# A nanobody against a DUF4258 domain-containing protein

The target is a bacterial DUF4258 domain-containing protein: MHSHRFDRPIRITAHARNRMIERGIDEILLQDLIETGEVRHKDDRRLWIAKCYPQRNDNLVCAAAALESALVIKTLMHHFSWEKKP

The starting nanobody, numbered sequentially along its chain: QVKLEESGGGLVQAGGSLRLSCAASGSSFINFIMGWFRQAPGKEREFVADISSKDKSIYYADSVKGRFTIYRDNYKNTVYLQMNSLKPEDTAVYYCNALTIKTDKHYWGQGTQVTVSS

Structure prediction before any mutation:
Amino acid sequence: MHSHRFDRPIRITAHARNRMIERGIDEILLQDLIETGEVRHKDDRRLWIAKCYPQRNDNLVCAAAALESALVIKTLMHHFSWEKKP
Amino acid sequence: QVKLEESGGGLVQAGGSLRLSCAASGSSFINFIMGWFRQAPGKEREFVADISSKDKSIYYADSVKGRFTIYRDNYKNTVYLQMNSLKPEDTAVYYCNALTIKTDKHYWGQGTQVTVSS
Repeated sequence: MHSHRFDRPIRITAHARNRMIERGIDEILLQDLIETGEVRHKDDRRLWIAKCYPQRNDNLVCAAAALESALVIKTLMHHFSWEKKP
Repeated sequence: QVKLEESGGGLVQAGGSLRLSCAASGSSFINFIMGWFRQAPGKEREFVADISSKDKSIYYADSVKGRFTIYRDNYKNTVYLQMNSLKPEDTAVYYCNALTIKTDKHYWGQGTQVTVSS
């Protein structure tokens, strides 16, 4: 997998692959999420990418990622909201 | 808007060294992750190295670790790539890249040719 948005290979951790299986997220959806989702940075390297998929009932779908020599997908979340509660 | 101007490319024999420079203008340099990518003929553009703005973190492609060094001078708004122990497989057009983390937008330089003869 490769990201044109970040000009890097996409590397998926074992943890993130387990979350993808659990949440019905395949590589096609993940690729679309990475290339077209809304990005917000926690810092220079850490970021979230989220998108709504109207056919799903567990929106938003969000990847937590690190920008390294690859784009490293650390985990996948569902029922994600940009507004986090304390 | 950011303008990136690369320099320092050229022809060098294997084992030699070059230093690439990329001067940025038109926007605040301090807010960018600065990096270098390269593209050899018939290949996709590949990541070489980058350096963040705030925490100064640096990443290298495995193929260049130990031979290339990236560094930035925020006073001069310039990023450098010191390339040592050059090999023919390092032959490519090298592109400077600035990534703004606020809008997730990349800016690209025109490229500078590096040719390493055997």

Every structure and binding outcome here is computed, and none has been measured.

## CDR2 and the target's Asp44 and Arg45

The starting design is the current lead until a variant beats it. Its Ser53 makes a backbone hydrogen bond to the target's Asp44. What is the expected affinity change for S53V?

Result: None to speak of, so the lead stays. Val53 only grazes Asp44, suggesting that the bond is dispensable.

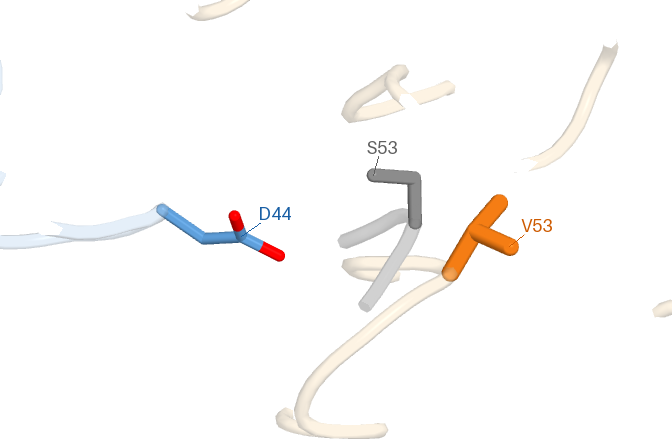
S53V beside target Asp44, with the old side chain gray, the new one orange and target residues blue. These views use one predicted model apiece and draw its polar contacts as dashes; a bond that most other predictions lack is treated as absent in the text.

The binder's Asp50 forms salt bridges with the target's Arg8 and Arg45. Is the D50Q variant predicted to bind more or less avidly than the current lead?

Result: Far less avidly, with no reliable pose. Glutamine can hydrogen bond but carries no charge, which the two arginines probably require.

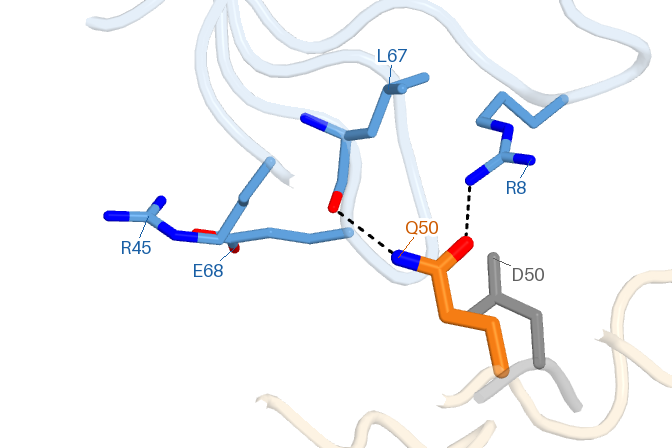
D50Q with target Arg8, Arg45, Leu67 and Glu68.

The binder's Tyr59 rests against the target's Arg45, Glu68 and Ser69. How does Y59T look for predicted binding?

Result: Very poor; the complex cannot be modelled with confidence. Threonine is presumably too short to cover the surface that the ring spans.

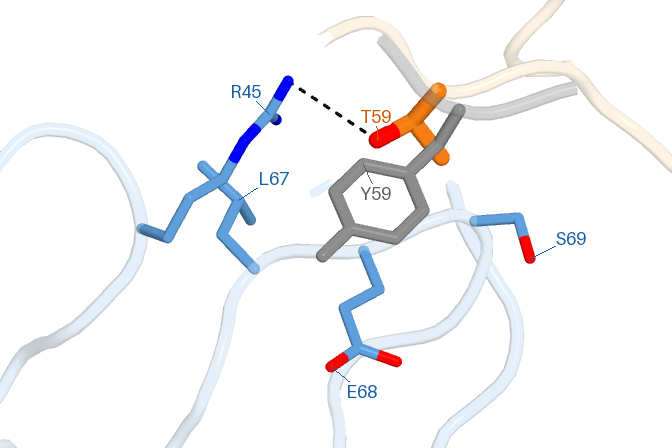
Y59T with target Arg45, Leu67, Glu68 and Ser69.

The binder's Lys54 makes a backbone hydrogen bond to the target's Asp44. What affinity change is expected for K54Y?

Result: A large decrease, and no dependable pose. Tyrosine has the same backbone, so the contacts offer no clear explanation; the ring may fit this loop badly.

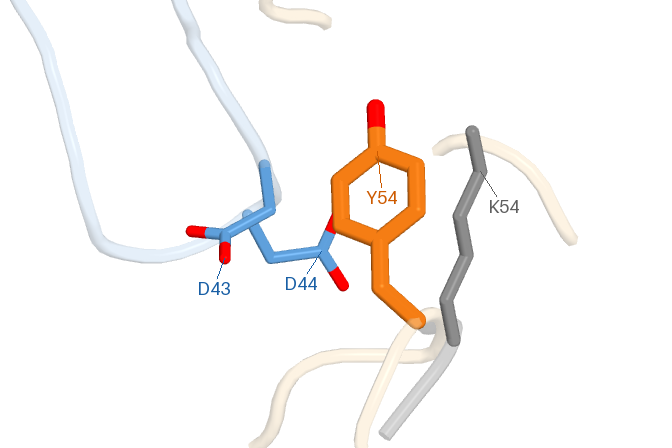
K54Y overlaid on the earlier pose, with target Asp43 and Asp44.

The binder's Ser57 hydrogen bonds to the target's Arg45 through both backbone and side chain. Should S57Y bind more or less avidly in the model?

Result: Much less avidly, with its placement uncertain. A rigid aromatic ring may be hard to accommodate beside Arg45.

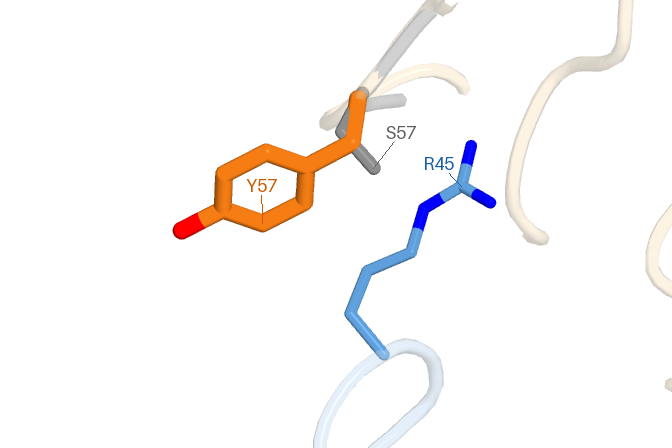
S57Y overlaid on the earlier pose, with target Arg45.

The binder's Asp55 sits close to the target's Asp44, another negative charge. How does D55S look for computed binding?

Result: Promising: binding improves, and this variant becomes the current lead. Ser55 makes a backbone hydrogen bond to Asp44, while the binder's Ser53 loses its own. Relief of charge repulsion is the likely benefit.

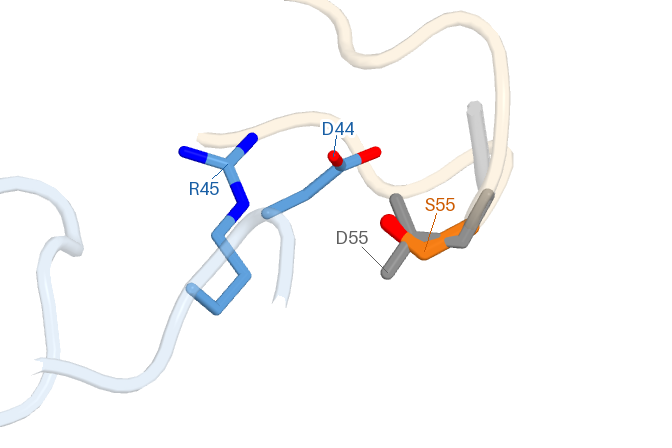
D55S with target Asp44 and Arg45.

## CDR3 and the neighbouring loops

In the current lead, Asp104 forms a salt bridge with the target's Arg5, packs against Val39 and His41, and hydrogen bonds to that histidine. What is the expected affinity change for D104G?

Result: A large decrease. Gly104 only brushes the target's Arg5 and Phe6, and the binder's Ser55 loses its bond to Asp44. Removing the side chain probably leaves this patch unfilled.

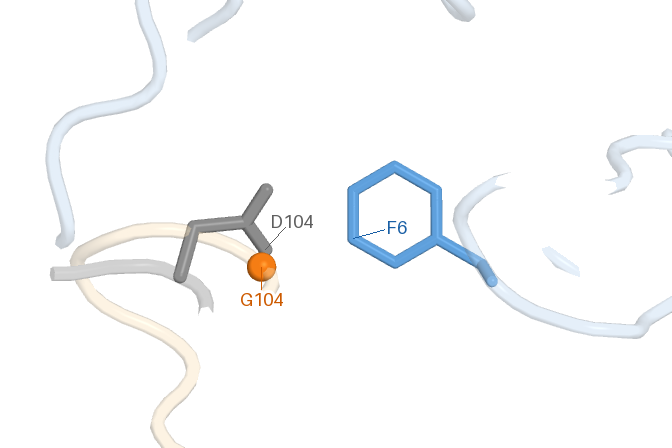
D104G near target Phe6, with the old binder overlaid on the new pose.

The binder's Ser57 bonds to the target's Arg45, and its Ile101 lies against the target's His41, Asp43 and Asp44. Is S57G/I101R predicted to bind more or less avidly?

Result: Far less avidly, and no trustworthy pose emerges. Glycine removes a hydroxyl and arginine replaces a hydrophobic contact with a long, charged side chain; either could be responsible.

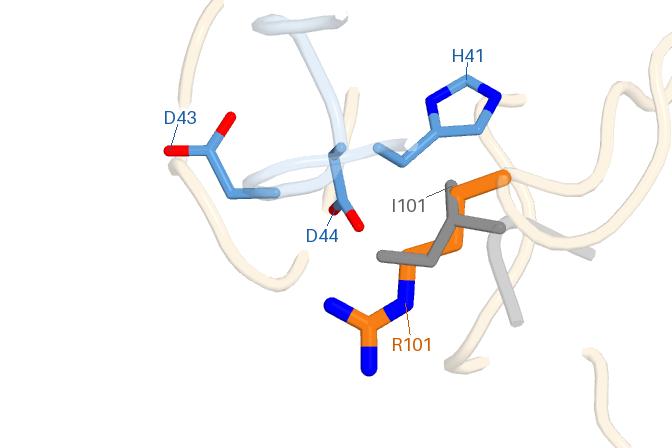
I101R with target His41, Asp43 and Asp44.

In the binder's CDR1, Ile33 packs against the target's Asp44. How does I33T look for predicted binding?

Result: Very poor, with no convincing complex. Threonine keeps the branched shape but is smaller and more polar, so hydrophobic bulk seems to matter here.

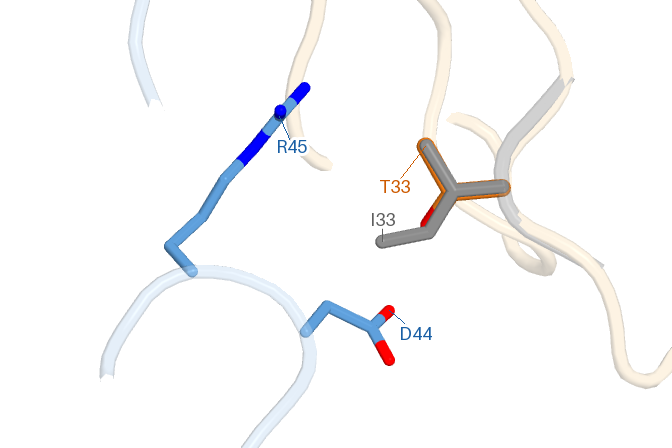
I33T overlaid on the earlier pose, with target Asp44 and Arg45.

The binder's Asp104 still pairs with the target's Arg5 and contacts Val39 and His41. What affinity change is expected for D104V?

Result: An increase, making this the current lead. Val104 nestles against the target's Arg5, Phe6 and Val39. The binder's Lys102 now meets His41 and its His106 bonds to the Arg5 backbone, although Ser52 and Ser55 lose bonds to Asp44. Unlike glycine, valine fills the patch, and its hydrophobic packing apparently outweighs the salt bridge.

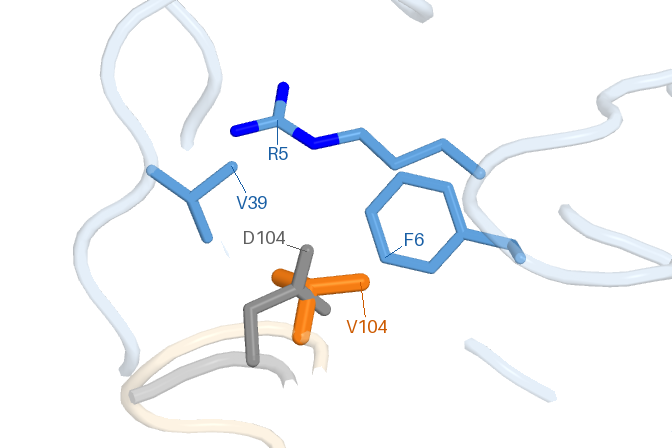
D104V with target Arg5, Phe6 and Val39, the old binder overlaid on the new pose.

The binder's Lys56 has no lasting contact with the target, while its Ile101 touches the target's His41, Asp44 and Leu47. Should K56G/I101L bind more or less avidly in the model?

Result: More avidly, and both mutations join the current lead. Leu101 lies against the target's Arg45, and Gly56 stays out of contact. The binder's Ser52 and Ser55 regain bonds to Asp44, while Ile33 loses its contact there. Glycine may free the loop, or leucine may fit better; this pair cannot tell us which.

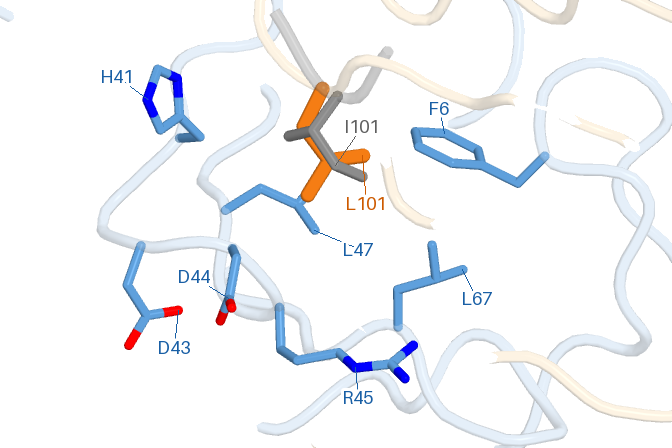
I101L with target Phe6, His41, Asp43, Asp44, Arg45, Leu47 and Leu67.

The binder's Ser52 now touches the target's Asp44 and hydrogen bonds to it. How does S52D look for computed binding?

Result: Very poor; no pose is credible. A second carboxylate probably repels Asp44, recreating the kind of conflict removed at binder position 55.

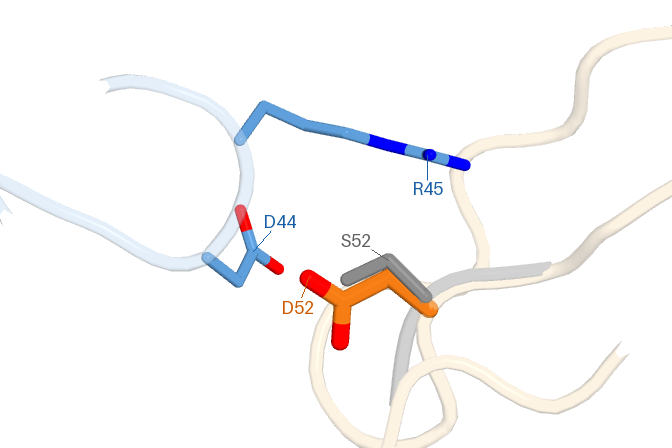
S52D overlaid on the earlier pose, with target Asp44 and Arg45.

The binder's Leu99 just reaches the target's Leu67, and its Leu101 rests on the target's Arg45. What is the expected affinity change for L99A/L101V?

Result: A large decrease. Ala99 makes no persistent contact, and Val101 packs against the target's Asp44 and Leu67. Shrinking both side chains may leave the interface underfilled, though their shares cannot be separated.

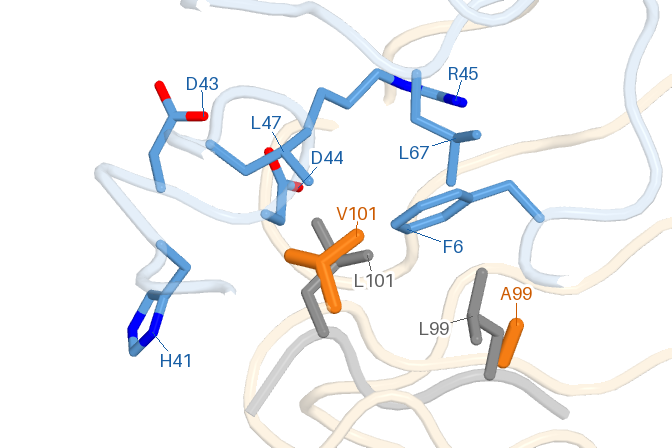
L99A/L101V with target Phe6, His41, Asp43, Asp44, Arg45, Leu47 and Leu67.

The binder's Lys102 leans on the target's His41, and its Val104 on the target's Arg5, Phe6 and Val39. Is K102N/V104W predicted to bind more or less avidly?

Result: Much less avidly. Asn102 falls out of contact, while Trp104 touches the target's Phe6, Val39, His41 and Leu47 but leaves Arg5. The binder's Leu101 shifts from Arg45 to Asp44. Tryptophan may be too bulky, or the lysine may be missed.

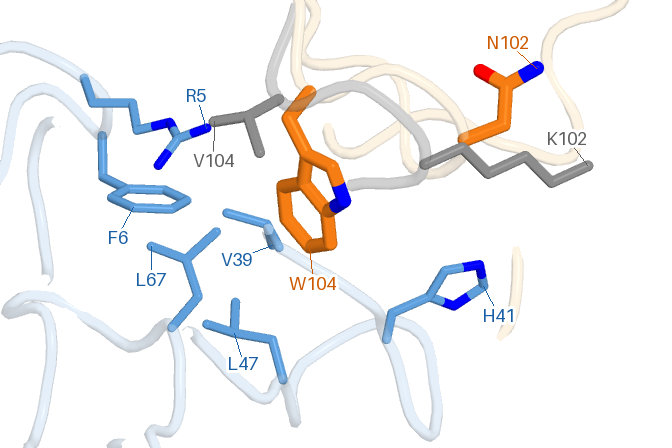
K102N/V104W with target Arg5, Phe6, Val39, His41, Leu47 and Leu67.

The binder's Leu99 remains in only faint contact with the target's Leu67. How does L99F look for predicted binding?

Result: Promising: binding improves, giving a new current lead. Phe99 packs against the target's Phe6 and Leu67. The binder's Leu101 adds contacts with Asp44 and Leu47, and its Ile33 with Arg45. The ring probably fills hydrophobic space that leucine leaves open.

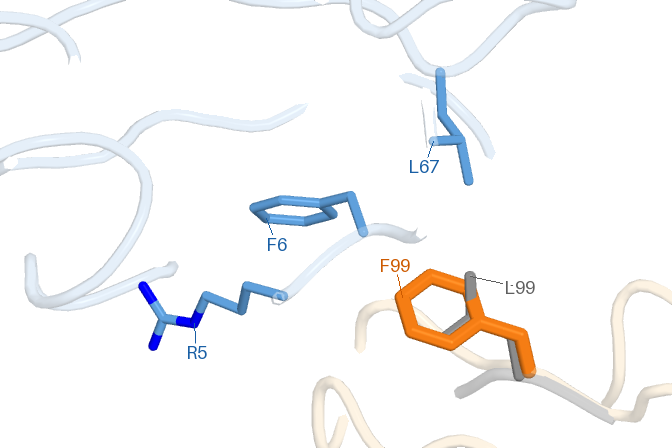
L99F with target Arg5, Phe6 and Leu67.

## The CDR2 loop and its CDR3 neighbour

In the current lead, Lys54 only skims the target's Asp44, and Ser57 keeps its hydrogen bonds to the target's Arg45. What affinity change is expected for K54V/S57R?

Result: Essentially none, so neither mutation is kept. Val54 grazes Asp44 and Arg57 grazes Arg45, while the binder's Ser52 gains a hydrogen bond to Arg45, perhaps compensating. In this setting neither original residue is indispensable, so the tyrosine results may reflect the ring itself or the earlier lead.

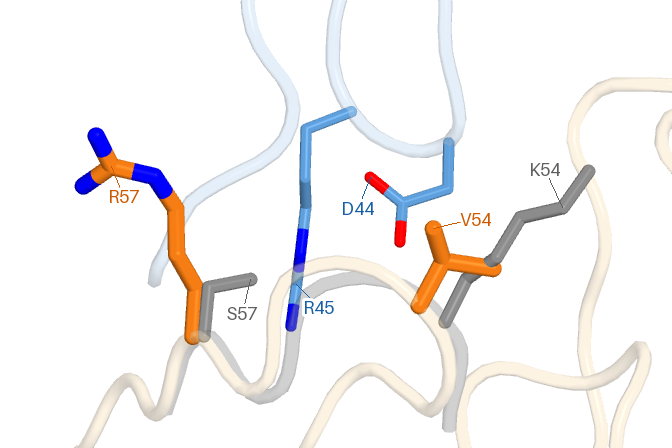
K54V/S57R with target Asp44 and Arg45.

The binder's Ser55 bonds to the target's Asp44 through backbone and side chain, and its Phe99 sits against the target's Phe6 and Leu67. Should S55K/F99L bind more or less avidly in the model?

Result: Less avidly. Lys55 keeps only the backbone bond and forms no salt bridge, while Leu99 again hardly reaches Leu67. Undoing the earlier gain at position 99 could explain the decline, so lysine's own effect is unclear.

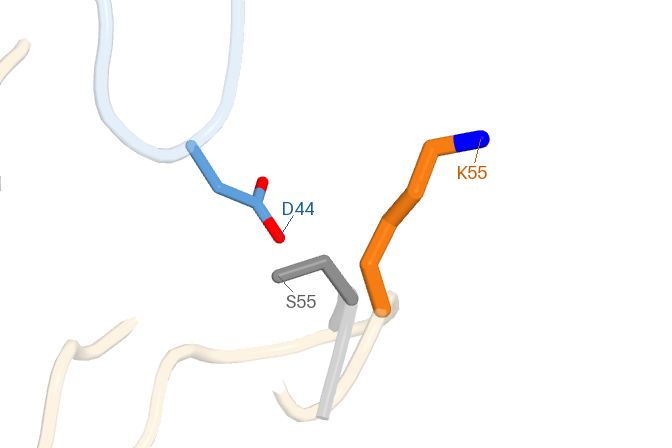
S55K with target Asp44.

The binder's Ile51 lightly touches the target's Arg45, and its Ser52 hydrogen bonds to the target's Asp44. How does I51V/S52D look for computed binding?

Result: Very poor, without a reliable pose. S52D has already done this alone, so repulsion from Asp44 is the likely cause, and we learn little about Val51.

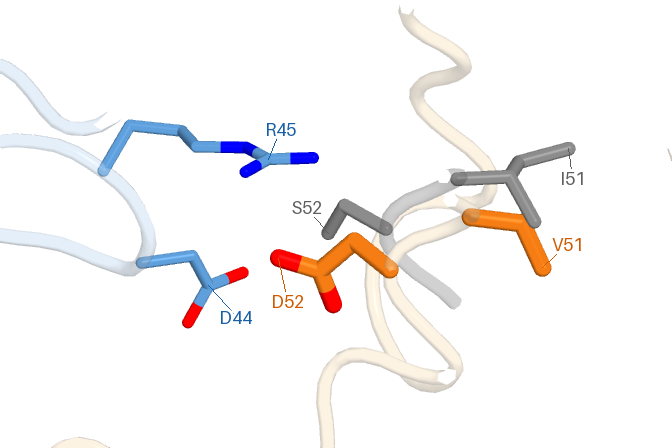
I51V/S52D with target Asp44 and Arg45.

## What this target wants from a binder

The best design carries D55S/K56G/L99F/I101L/D104V. It is predicted to bind far better than the starting nanobody, and its interface is modelled with confidence.

Its sequence is: QVKLEESGGGLVQAGGSLRLSCAASGSSFINFIMGWFRQAPGKEREFVADISSKSGSIYYADSVKGRFTIYRDNYKNTVYLQMNSLKPEDTAVYYCNAFTLKTVKHYWGQGTQVTVSS

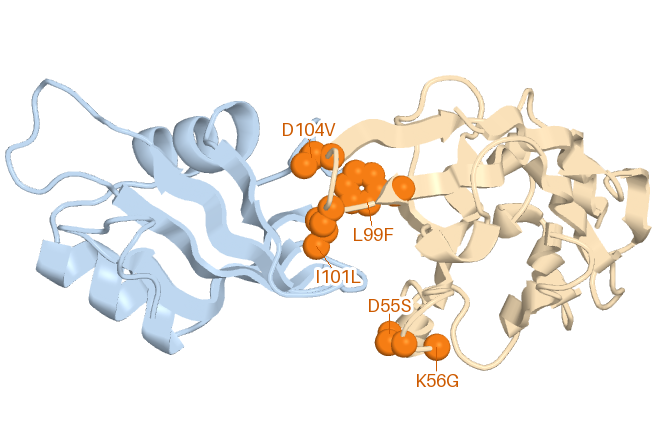
The whole final complex, with the target pale blue, the binder pale orange and side chains that differ from the start as orange spheres.

The predictions favor a negative charge at binder position 50, between the target's Arg8 and Arg45, and a broad ring at 59, across Arg45, Glu68 and Ser69. Around the target's Asp44 they favor small, neutral hydrogen bonders, as in Ser52 and Ser55, with hydrophobic Ile33 alongside.

In CDR3 they favor hydrophobic side chains of matching size: Phe99 against the target's Phe6 and Leu67, and Val104 against Arg5, Phe6 and Val39. Leu101, adopted together with Gly56, spans the target's Phe6, His41, Asp44, Arg45 and Leu47. The binder's Phe37, Arg45, His106 and Trp108 gather around the target's Asp7, and its Phe47 meets Arg8 and Ser69, but these positions are untested.

The predictions argue against aspartate at binder positions 52 and 55, tyrosine at 54 or 57, threonine at 33 or 59, and glycine at 104. Shrinking 99 and 101 together also fares badly, as do arginine at 101 and tryptophan at 104, though each of those is seen only alongside another mutation.